Q: The target is a cupin region from an unclassified Synechococcus.

Target sequence: MAHLKLTKRAARLIRPEERSEALHLAGVDITPLVSTDQSADYEFGVISGQEGHGPPPHSHPWDETYFVLRGEVVFGVGRDEQAFTQGALVHVPAGERHWFRFDQPGETVVVTGGHRAFAMFKGLADVPDGSPAEDYLAVALRYGEEDRRDG

Starting nanobody, numbered sequentially along the chain: QVQLQESGGGLVQAGGSLRLSCTASGRIYDDTYMGWFRQAPGKEREFVATVNYDGSKIDYADSVKGRFTISRDNAKNTVYLQMNSLKPEDTAVYYCAAFGLYPEYGLVYGFYWGQGTQVTVSS

Backbone model:
């Protein structure tokens, strides 16, 4: 008698026209393709943007790896600022302060490690414009990245 | 990269006062907010107060307005919570937090927590 339930996340075979709706956050569109309901180890998505758009300097406790698909994207990491086009890879280690901005309309893959980043991004995107700071903080707390310490 | 250490908790009678302190170590940027949250037994962690870097934007939970005052000393990388007119319902573990917030981008980042300090208000 098999008592072990083997639950697997379903495979995803997605054509571009079958992608989920993009989230608009930090001046860009983020399209989740593989999220934590499909993968225990990473999230995979696409970021697209118009000229002049991108997030300001920020950091988070997870790694992010970008792979430029088209257009031109300027990345800032520390004091380094460089423009990248199709085929370039930018890896941002956890905790590293960074920003990016599209210099030409474009698209990049984004991969994040082991966190519920897309769920948090959806929550943040759903907060109405002009909301008080505590509404954004409530989303971050729900999807918070820092574990409670033993003390 | 930011570590937070709270102090000043303890046992106090209803109507009394306490002052919590939280000192940050590591790099603090001028776009960083600091604040206090609390968690009572069996409840979710809830917002208490926040202050931005230059002190120009301060927010309080409705339940503490008029009784609690948040302040910040950037030279010491320290945030304070002066708690007056304490009530038994203020009993909780109080957590210091530091985070970045860009409202025009809808972006919250770098959320760091202290270990917490117990505040107990007896009736």
């Amino acid at each position: 008698m098999a008592h072990l339930k083997l639950t697997k996340r379903a495979a995803r075979l997605i054509r571009p026209e079958e992608r989920s709706e993009a989230l608009h956050l930090a001046g860009v569109d983020i399209t989740p393709l593989v999220s934590t309901d499909q993968s225990a180890d990473y999230e995979f998505g696409v970021i697209s943007g118009q000229e002049g758009h991108g997030p300001p300097p920020h950091s988070h406790p997870w790694d992010e790896t970008y792979f430029v698909l088209r257009g031109e994207v300027v990345f800032g990491v520390g004091r380094d600022e460089q423009a990248f086009t199709q085929g370039a890879l930018v890896h941002v280690p956890a905790g590293e302060r960074h920003w990016f901005r599209f210099d030409q309309p474009g698209e990049t893959v984004v991969v994040t490690g082991g966190h519920r980043a897309f769920a948090m991004f959806k929550g943040l995107a759903d907060v109405p414009d002009g909301s008080p700071a505590e509404d954004y903080l409530a989303v971050a707390l729900r999807y918070g990245e820092e574990d409670r310490r033993d003390g | 990269q930011v570590q937070l250490q709270e102090s000043g908790g303890g046992l106090v009678q209803a109507g009394g006062s306490l002052r919590l302190s939280c000192t940050a170590s590591g790099r603090i940027y001028d776009d960083t907010y600091m604040g206090w949250f609390r968690q009572a037994p069996g409840k979710e962690r809830e917002f208490v107060a926040t202050v931005n870097y230059d002190g120009s934007k301060i927010d309080y939970a409705d339940s503490v307005k008029g009784r609690f005052t948040i302040s910040r000393d950037n030279a010491k990388n320290t945030v304070y919570l002066q708690m007056n007119s304490l009530k038994p319902e203020d009993t909780a573990v109080y957590y210091c937090a530091a985070f970045g917030l860009y409202p025009e981008y809808g972006l919250v980042y770098g959320f760091y927590w202290g270990q917490g300090t117990q505040v107990t208000v007896s009736s």

All structures and outcomes here are computed, with each change judged from a predicted interface rather than measured.

What do the binder swaps L107V and Y112H do?

A: Predicted binding is about unchanged. In CDR3, Leu107 rests on the target's Pro56 and His58, while the shorter Val107 meets its Ala26 instead, perhaps an even trade. Tyr112 only grazes the target's Ser59, so little is lost when histidine makes no lasting contact. Neither swap is kept.

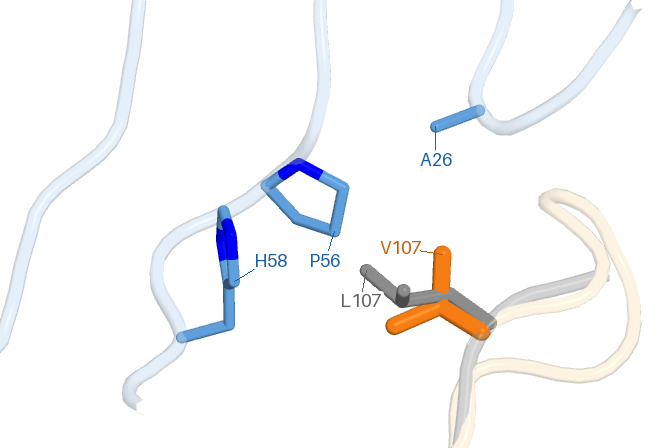
L107V near the target's Ala26, Pro56 and His58, with the old side chain gray, the new one orange and target residues blue. These views use one predicted model apiece and draw its polar contacts as dashes; the text follows the consensus of the predictions, so the two can differ.

Q: What about Y102W with G106W, both in CDR3?

A: Predicted binding is reduced, and both are dropped. Trp102 preserves tyrosine's packing on the target's Pro56 and hydrogen bond to its Pro57 backbone. Trp106 packs and hydrogen-bonds with the target's Tyr136, which glycine hardly reached. However, the binder's Phe111 leaves the target's Leu137, so the added bulk may displace the loop.

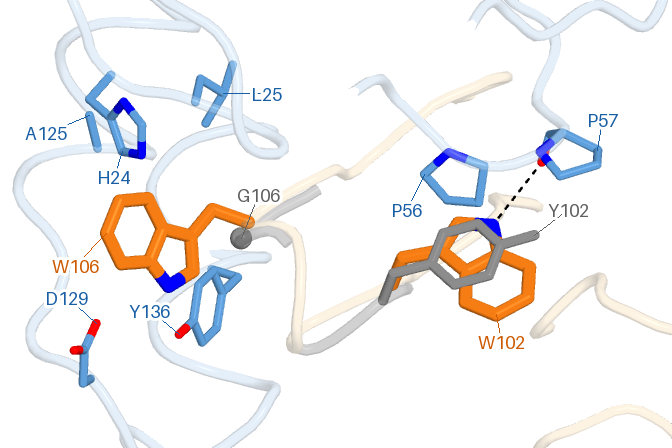
Y102W and G106W with the target's Pro56, Pro57 and Tyr136.

Q: And L101V with Y112R?

A: The design ranks about the same, so neither is kept. Shortening CDR3's Leu101 gives up its contact with the target's Ala133, while Arg112 forms a salt bridge with the target's Asp147. The loss and gain may cancel.

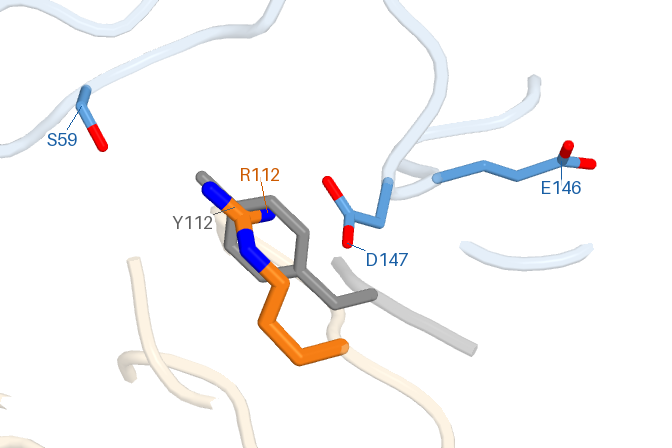
Y112R with the target's Ser59, Glu146 and Asp147.

Q: How do F99M and L107Q fare?

A: Predicted affinity falls sharply, and both are discarded. No reliable pose emerges, so only the old contacts offer clues: CDR3's Phe99 lay against the target's Leu137, and Leu107 against its Pro56 and His58. Flexible methionine and polar glutamine may each replace that packing poorly.

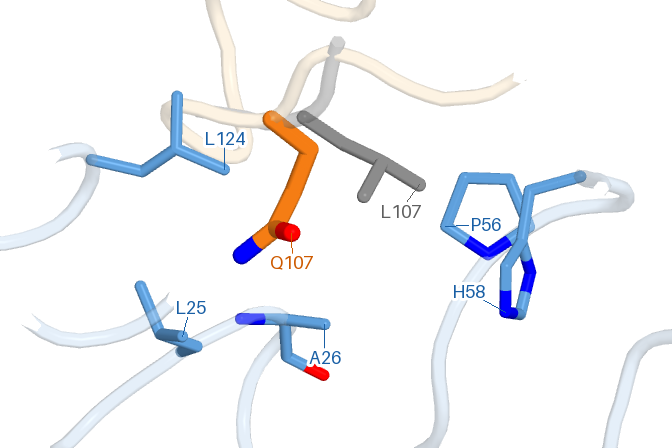
L107Q near the target's Ala26, Pro56 and His58.

Q: What follows from Y29D with L107H?

A: The design ranks far lower and is set aside, with no dependable placement. Aspartate removes the CDR1 ring that lay against the target's Arg97, and histidine again makes binder position 107 more polar. Either could be responsible.

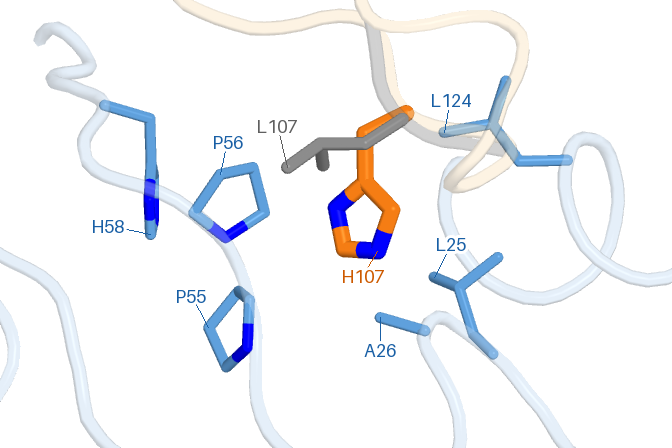
L107H near the target's Ala26, Pro56 and His58.

Q: What about F99I and Y102F?

A: This pair is predicted to bind much more weakly and is not kept. Ile99 still touches the target's Leu137, and Phe102 its Pro56, but without the hydroxyl the hydrogen bond to its Pro57 backbone disappears. The binder's Leu107 and Phe111 also change partners, suggesting a wider shift of the loop.

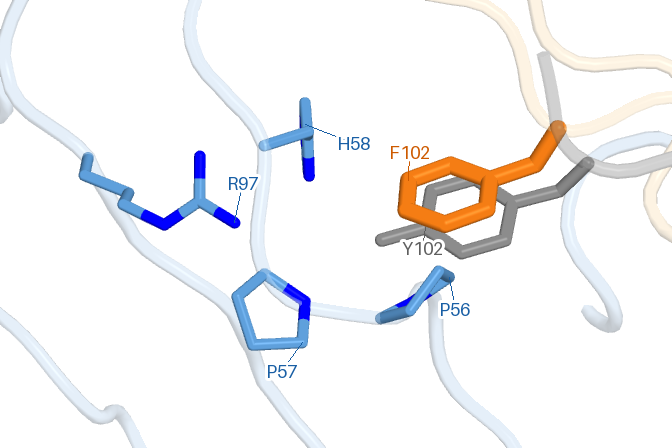
Y102F with the target's Pro56, Pro57 and Arg97.

Q: And V108Y with Y109M, in CDR3?

A: Predicted binding is much weaker, so both are dropped. Val108 sat against the target's helical Tyr136 and Ala140, and Tyr109 against its His58 and Ser59. The new pose is uncertain, but tyrosine may crowd the helix, or methionine may miss the ring's packing.

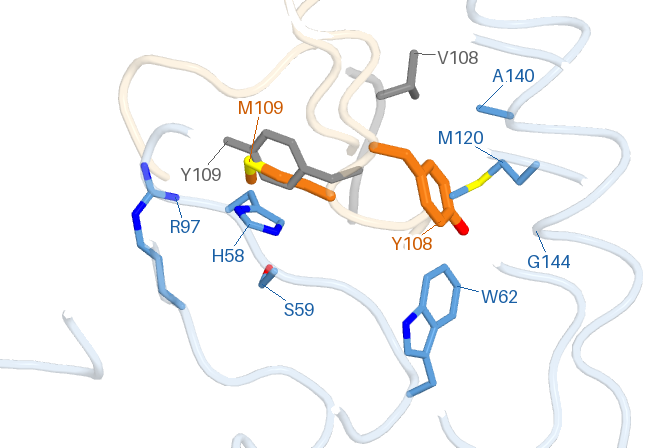
V108Y and Y109M near the target's His58, Ser59 and Ala140.

Q: What happens with V108P and Y112F?

A: Predicted affinity falls steeply, and neither stays. There is no trustworthy pose to inspect. Since binder position 112 has accepted other substitutions, the likelier cause is proline, which constrains the backbone where valine met the target's helix.

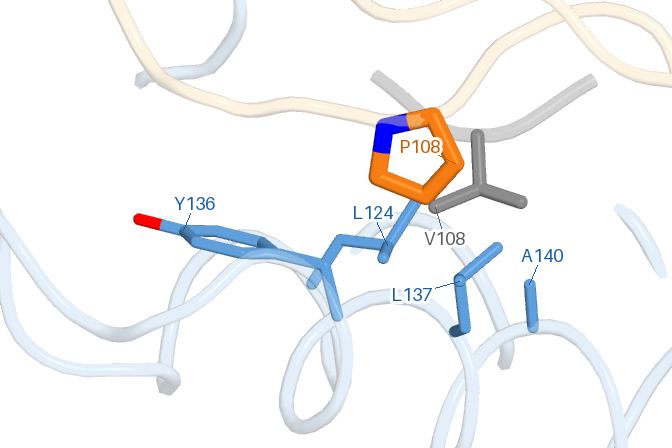
V108P near the target's Tyr136, Leu137 and Ala140.

Q: How about F99L with V108F?

A: The design ranks far lower and is discarded. Both swaps stay hydrophobic, yet the model cannot place the binder reliably. Shape may matter against the target's Leu137, Tyr136 and Ala140: one swap removes a ring, and the other adds one where compact valine fitted.

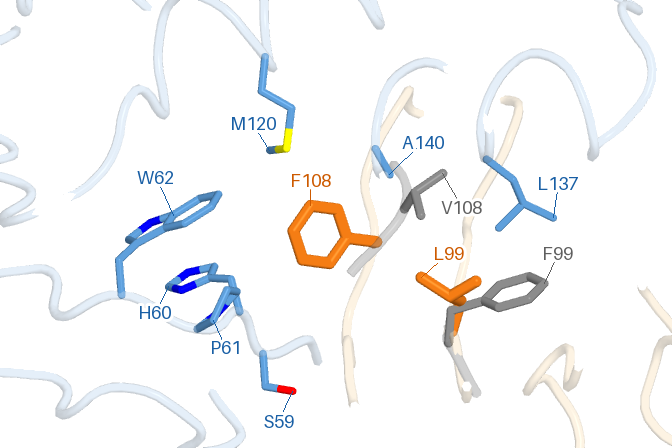
F99L and V108F near the target's Met120, Leu137 and Ala140.

Q: What do N52S and Y109H do?

A: Predicted binding is improved, and both enter the working design. His109 keeps tyrosine's packing on the target's His58 and adds a hydrogen bond to its Ser59 backbone, so a smaller polar ring seems to suit this loop. The binder's Tyr33 and Asp59 also engage the target's Ala133. Position 52, in CDR2, has no persistent contact either way, though an indirect contribution remains possible.

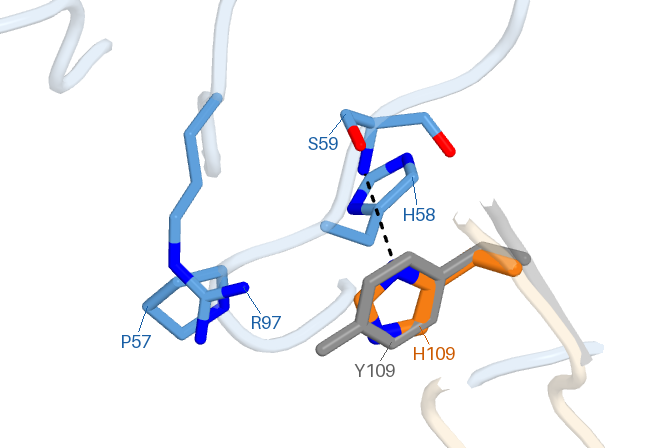
Y109H with the target's His58 and Ser59.

Q: And Y29W with L101T?

A: Predicted binding is greatly reduced, so the working design stands. Trp29 still lies against the target's Arg97. Leu101 now spans the target's Ala133 and Tyr136, whereas Thr101 only brushes Ala133, and the binder's Phe47 and Phe111 leave the target's Leu137. A small polar residue may cover this helix poorly.

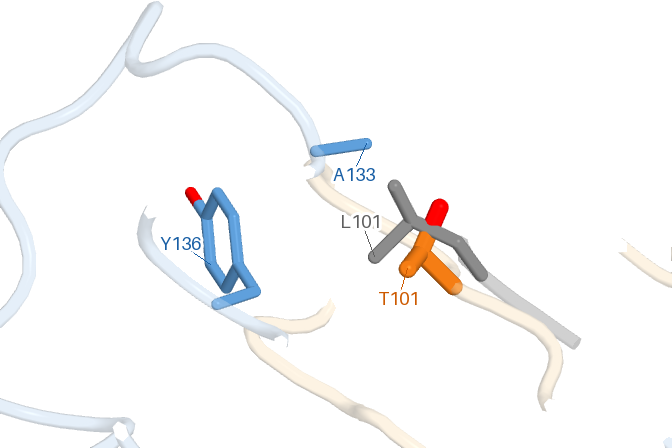
L101T with the target's Ala133 and Tyr136.

Q: What about T50D and F99Y?

A: Predicted affinity falls, and neither is kept. Tyr99 retains the contact with the target's Leu137, which CDR2's position 50 only skims before and after. The binder's Tyr33, Phe37 and Leu101 each lose packing on that helix, perhaps because a charge and a hydroxyl are unwelcome beside its nonpolar face.

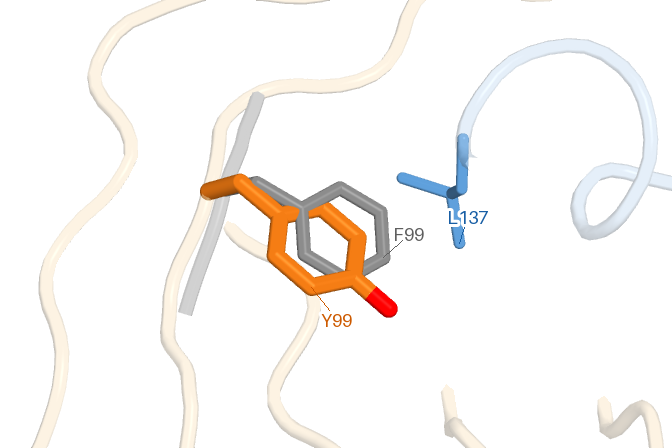
F99Y with the target's Leu137.

Q: How do Y33D and L101I fare?

A: They are predicted to bind more weakly and are dropped. In CDR1, aspartate loses Tyr33's contact with the target's Ala133. Ile101 keeps Ala133 but trades the target's Tyr136 for Leu137, and the binder's Tyr102 loses a hydrogen bond to the target's Arg97. Either swap could account for the decline.

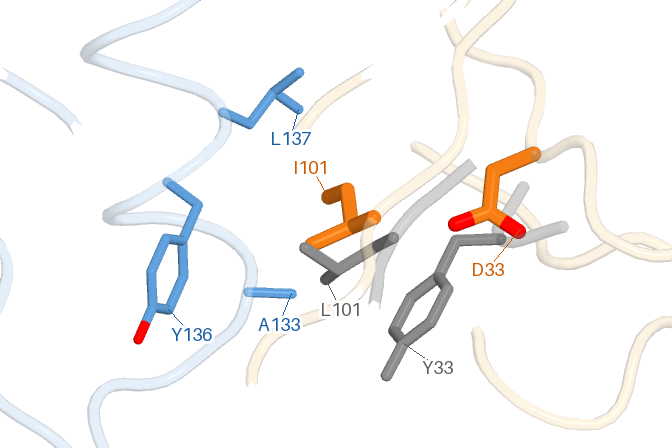
Y33D and L101I with the target's Ala133, Tyr136 and Leu137.

Q: What about I28L with L101F?

A: Predicted binding is stronger, and both join the working design. Phe101 meets the same target residues as leucine, Ala133 and Tyr136, possibly covering them more fully with its ring. CDR1's position 28 makes no lasting contact either way. Hydrogen bonds are lost elsewhere, so the contacts alone do not explain the gain.

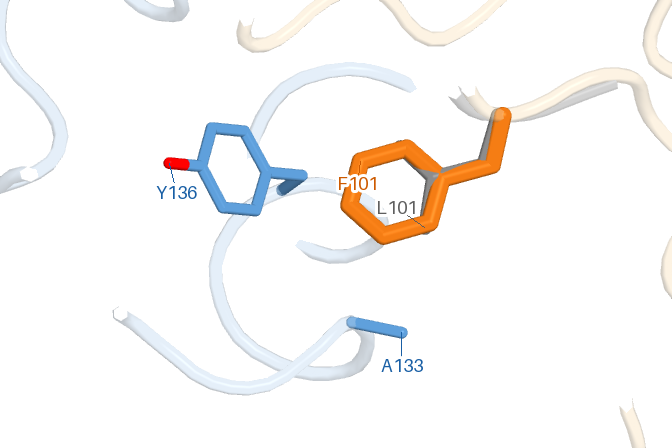
L101F with the target's Ala133 and Tyr136.

Q: And F101L with Y102P?

A: The design ranks far lower, with no credible pose, and is set aside. Leucine served at 101 earlier, which points toward proline. It cannot reproduce Tyr102's hydrogen bonds to the target's Pro57 backbone and Arg97, and it may bend the loop.

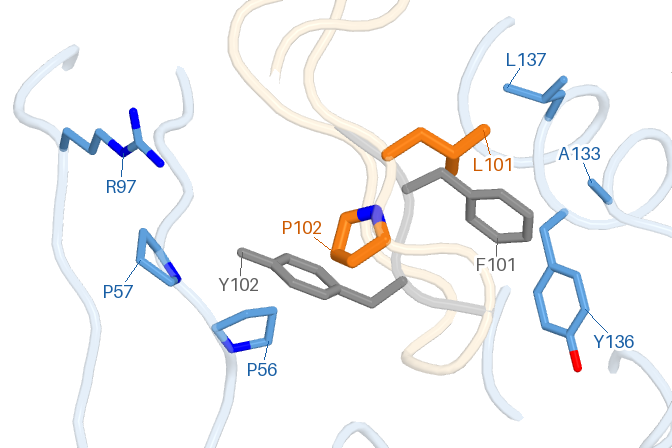
F101L and Y102P near the target's Pro56, Pro57, Arg97 and Tyr136.

Q: What comes of D59Q and G106F?

A: Predicted affinity falls sharply, and both are discarded. CDR2's Gln59 packs on the target's Pro132, and Phe106 on its Leu25, Asp129 and Tyr136, where the old residues made only glancing contact. These additions do not explain the loss, though a large ring at 106 may strain the loop.

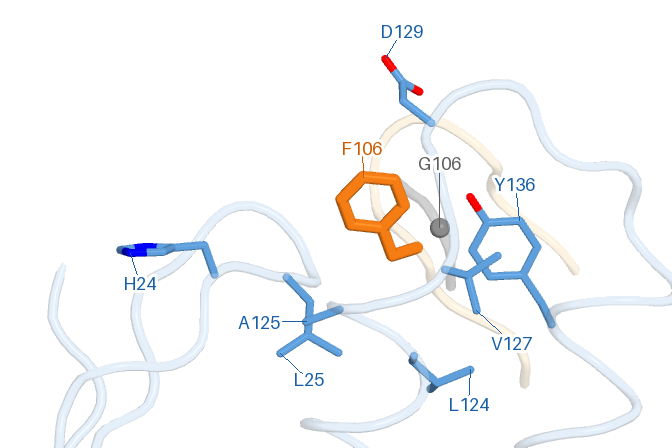
G106F with the target's Leu25, Asp129 and Tyr136.

Q: How about Y29F with G106S?

A: Predicted binding is essentially unchanged, and the working design stays as it is. Phe29 still rests on the target's Arg97, suggesting the hydroxyl is dispensable. Ser106 reaches the target's Tyr136 and seems small enough to fit.

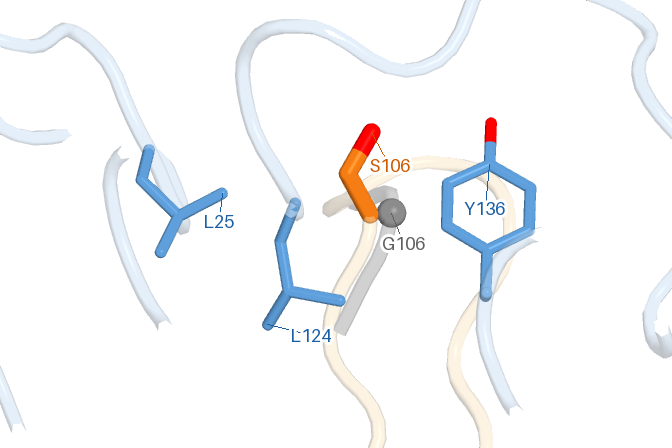
G106S with the target's Leu25, Leu124 and Tyr136.

Q: And F101L with Y105G?

A: Predicted binding is much weaker, so neither is kept. Leu101 still touches the target's Ala133 and Tyr136. In CDR3, Gly105 gains a backbone hydrogen bond with the target's Ala26 but loses tyrosine's packing on Ala26 and Pro56. The missing ring and a looser loop plausibly add to any cost of reverting 101.

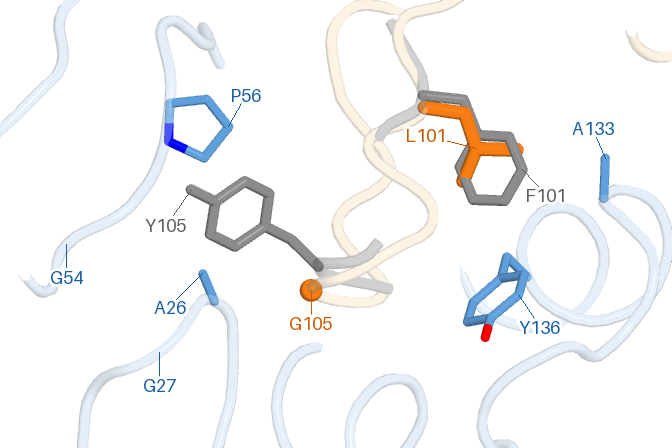
F101L and Y105G with the target's Ala26, Pro56, Ala133 and Tyr136.

Q: Which design ranks highest overall?

A: The one carrying I28L, N52S, L101F and Y109H. It ranks far higher than the start, with a moderately confident predicted interface.

Final sequence: QVQLQESGGGLVQAGGSLRLSCTASGRLYDDTYMGWFRQAPGKEREFVATVSYDGSKIDYADSVKGRFTISRDNAKNTVYLQMNSLKPEDTAVYYCAAFGFYPEYGLVHGFYWGQGTQVTVSS

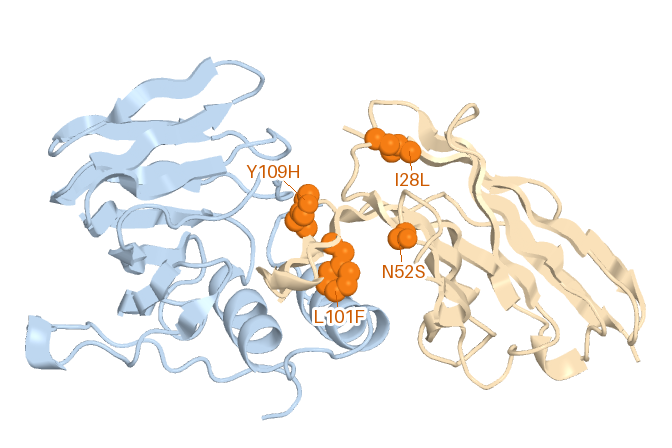
The final complex, with the target pale blue, the binder pale orange and side chains that differ from the start as orange spheres.

Q: What does this target want from a binder?

A: The predictions favor nonpolar cover over the target's helix from Ala133 to Leu141. The binder supplies this with phenylalanines at 99, 101 and 111, compact Val108, and framework Phe37, Phe47 and Trp113.

Along the target's Pro56 to Ser59 loop, they favor packing combined with hydrogen bonds to the backbone. Binder Tyr105 and Leu107 pack, Tyr102 and His109 do both, and Gly110 bonds backbone to backbone. The target's Arg97 takes an aromatic ring at binder position 29 and a salt bridge from Asp31.

Because the swaps came in pairs, individual preferences remain inferences. The predictions argue against large rings at 106 or 108, proline at 102 or 108, polar residues at 101 or 107, and replacing Phe99, Tyr102 or Tyr105. Position 112 appears tolerant, and extra contacts alone do not ensure stronger predicted binding.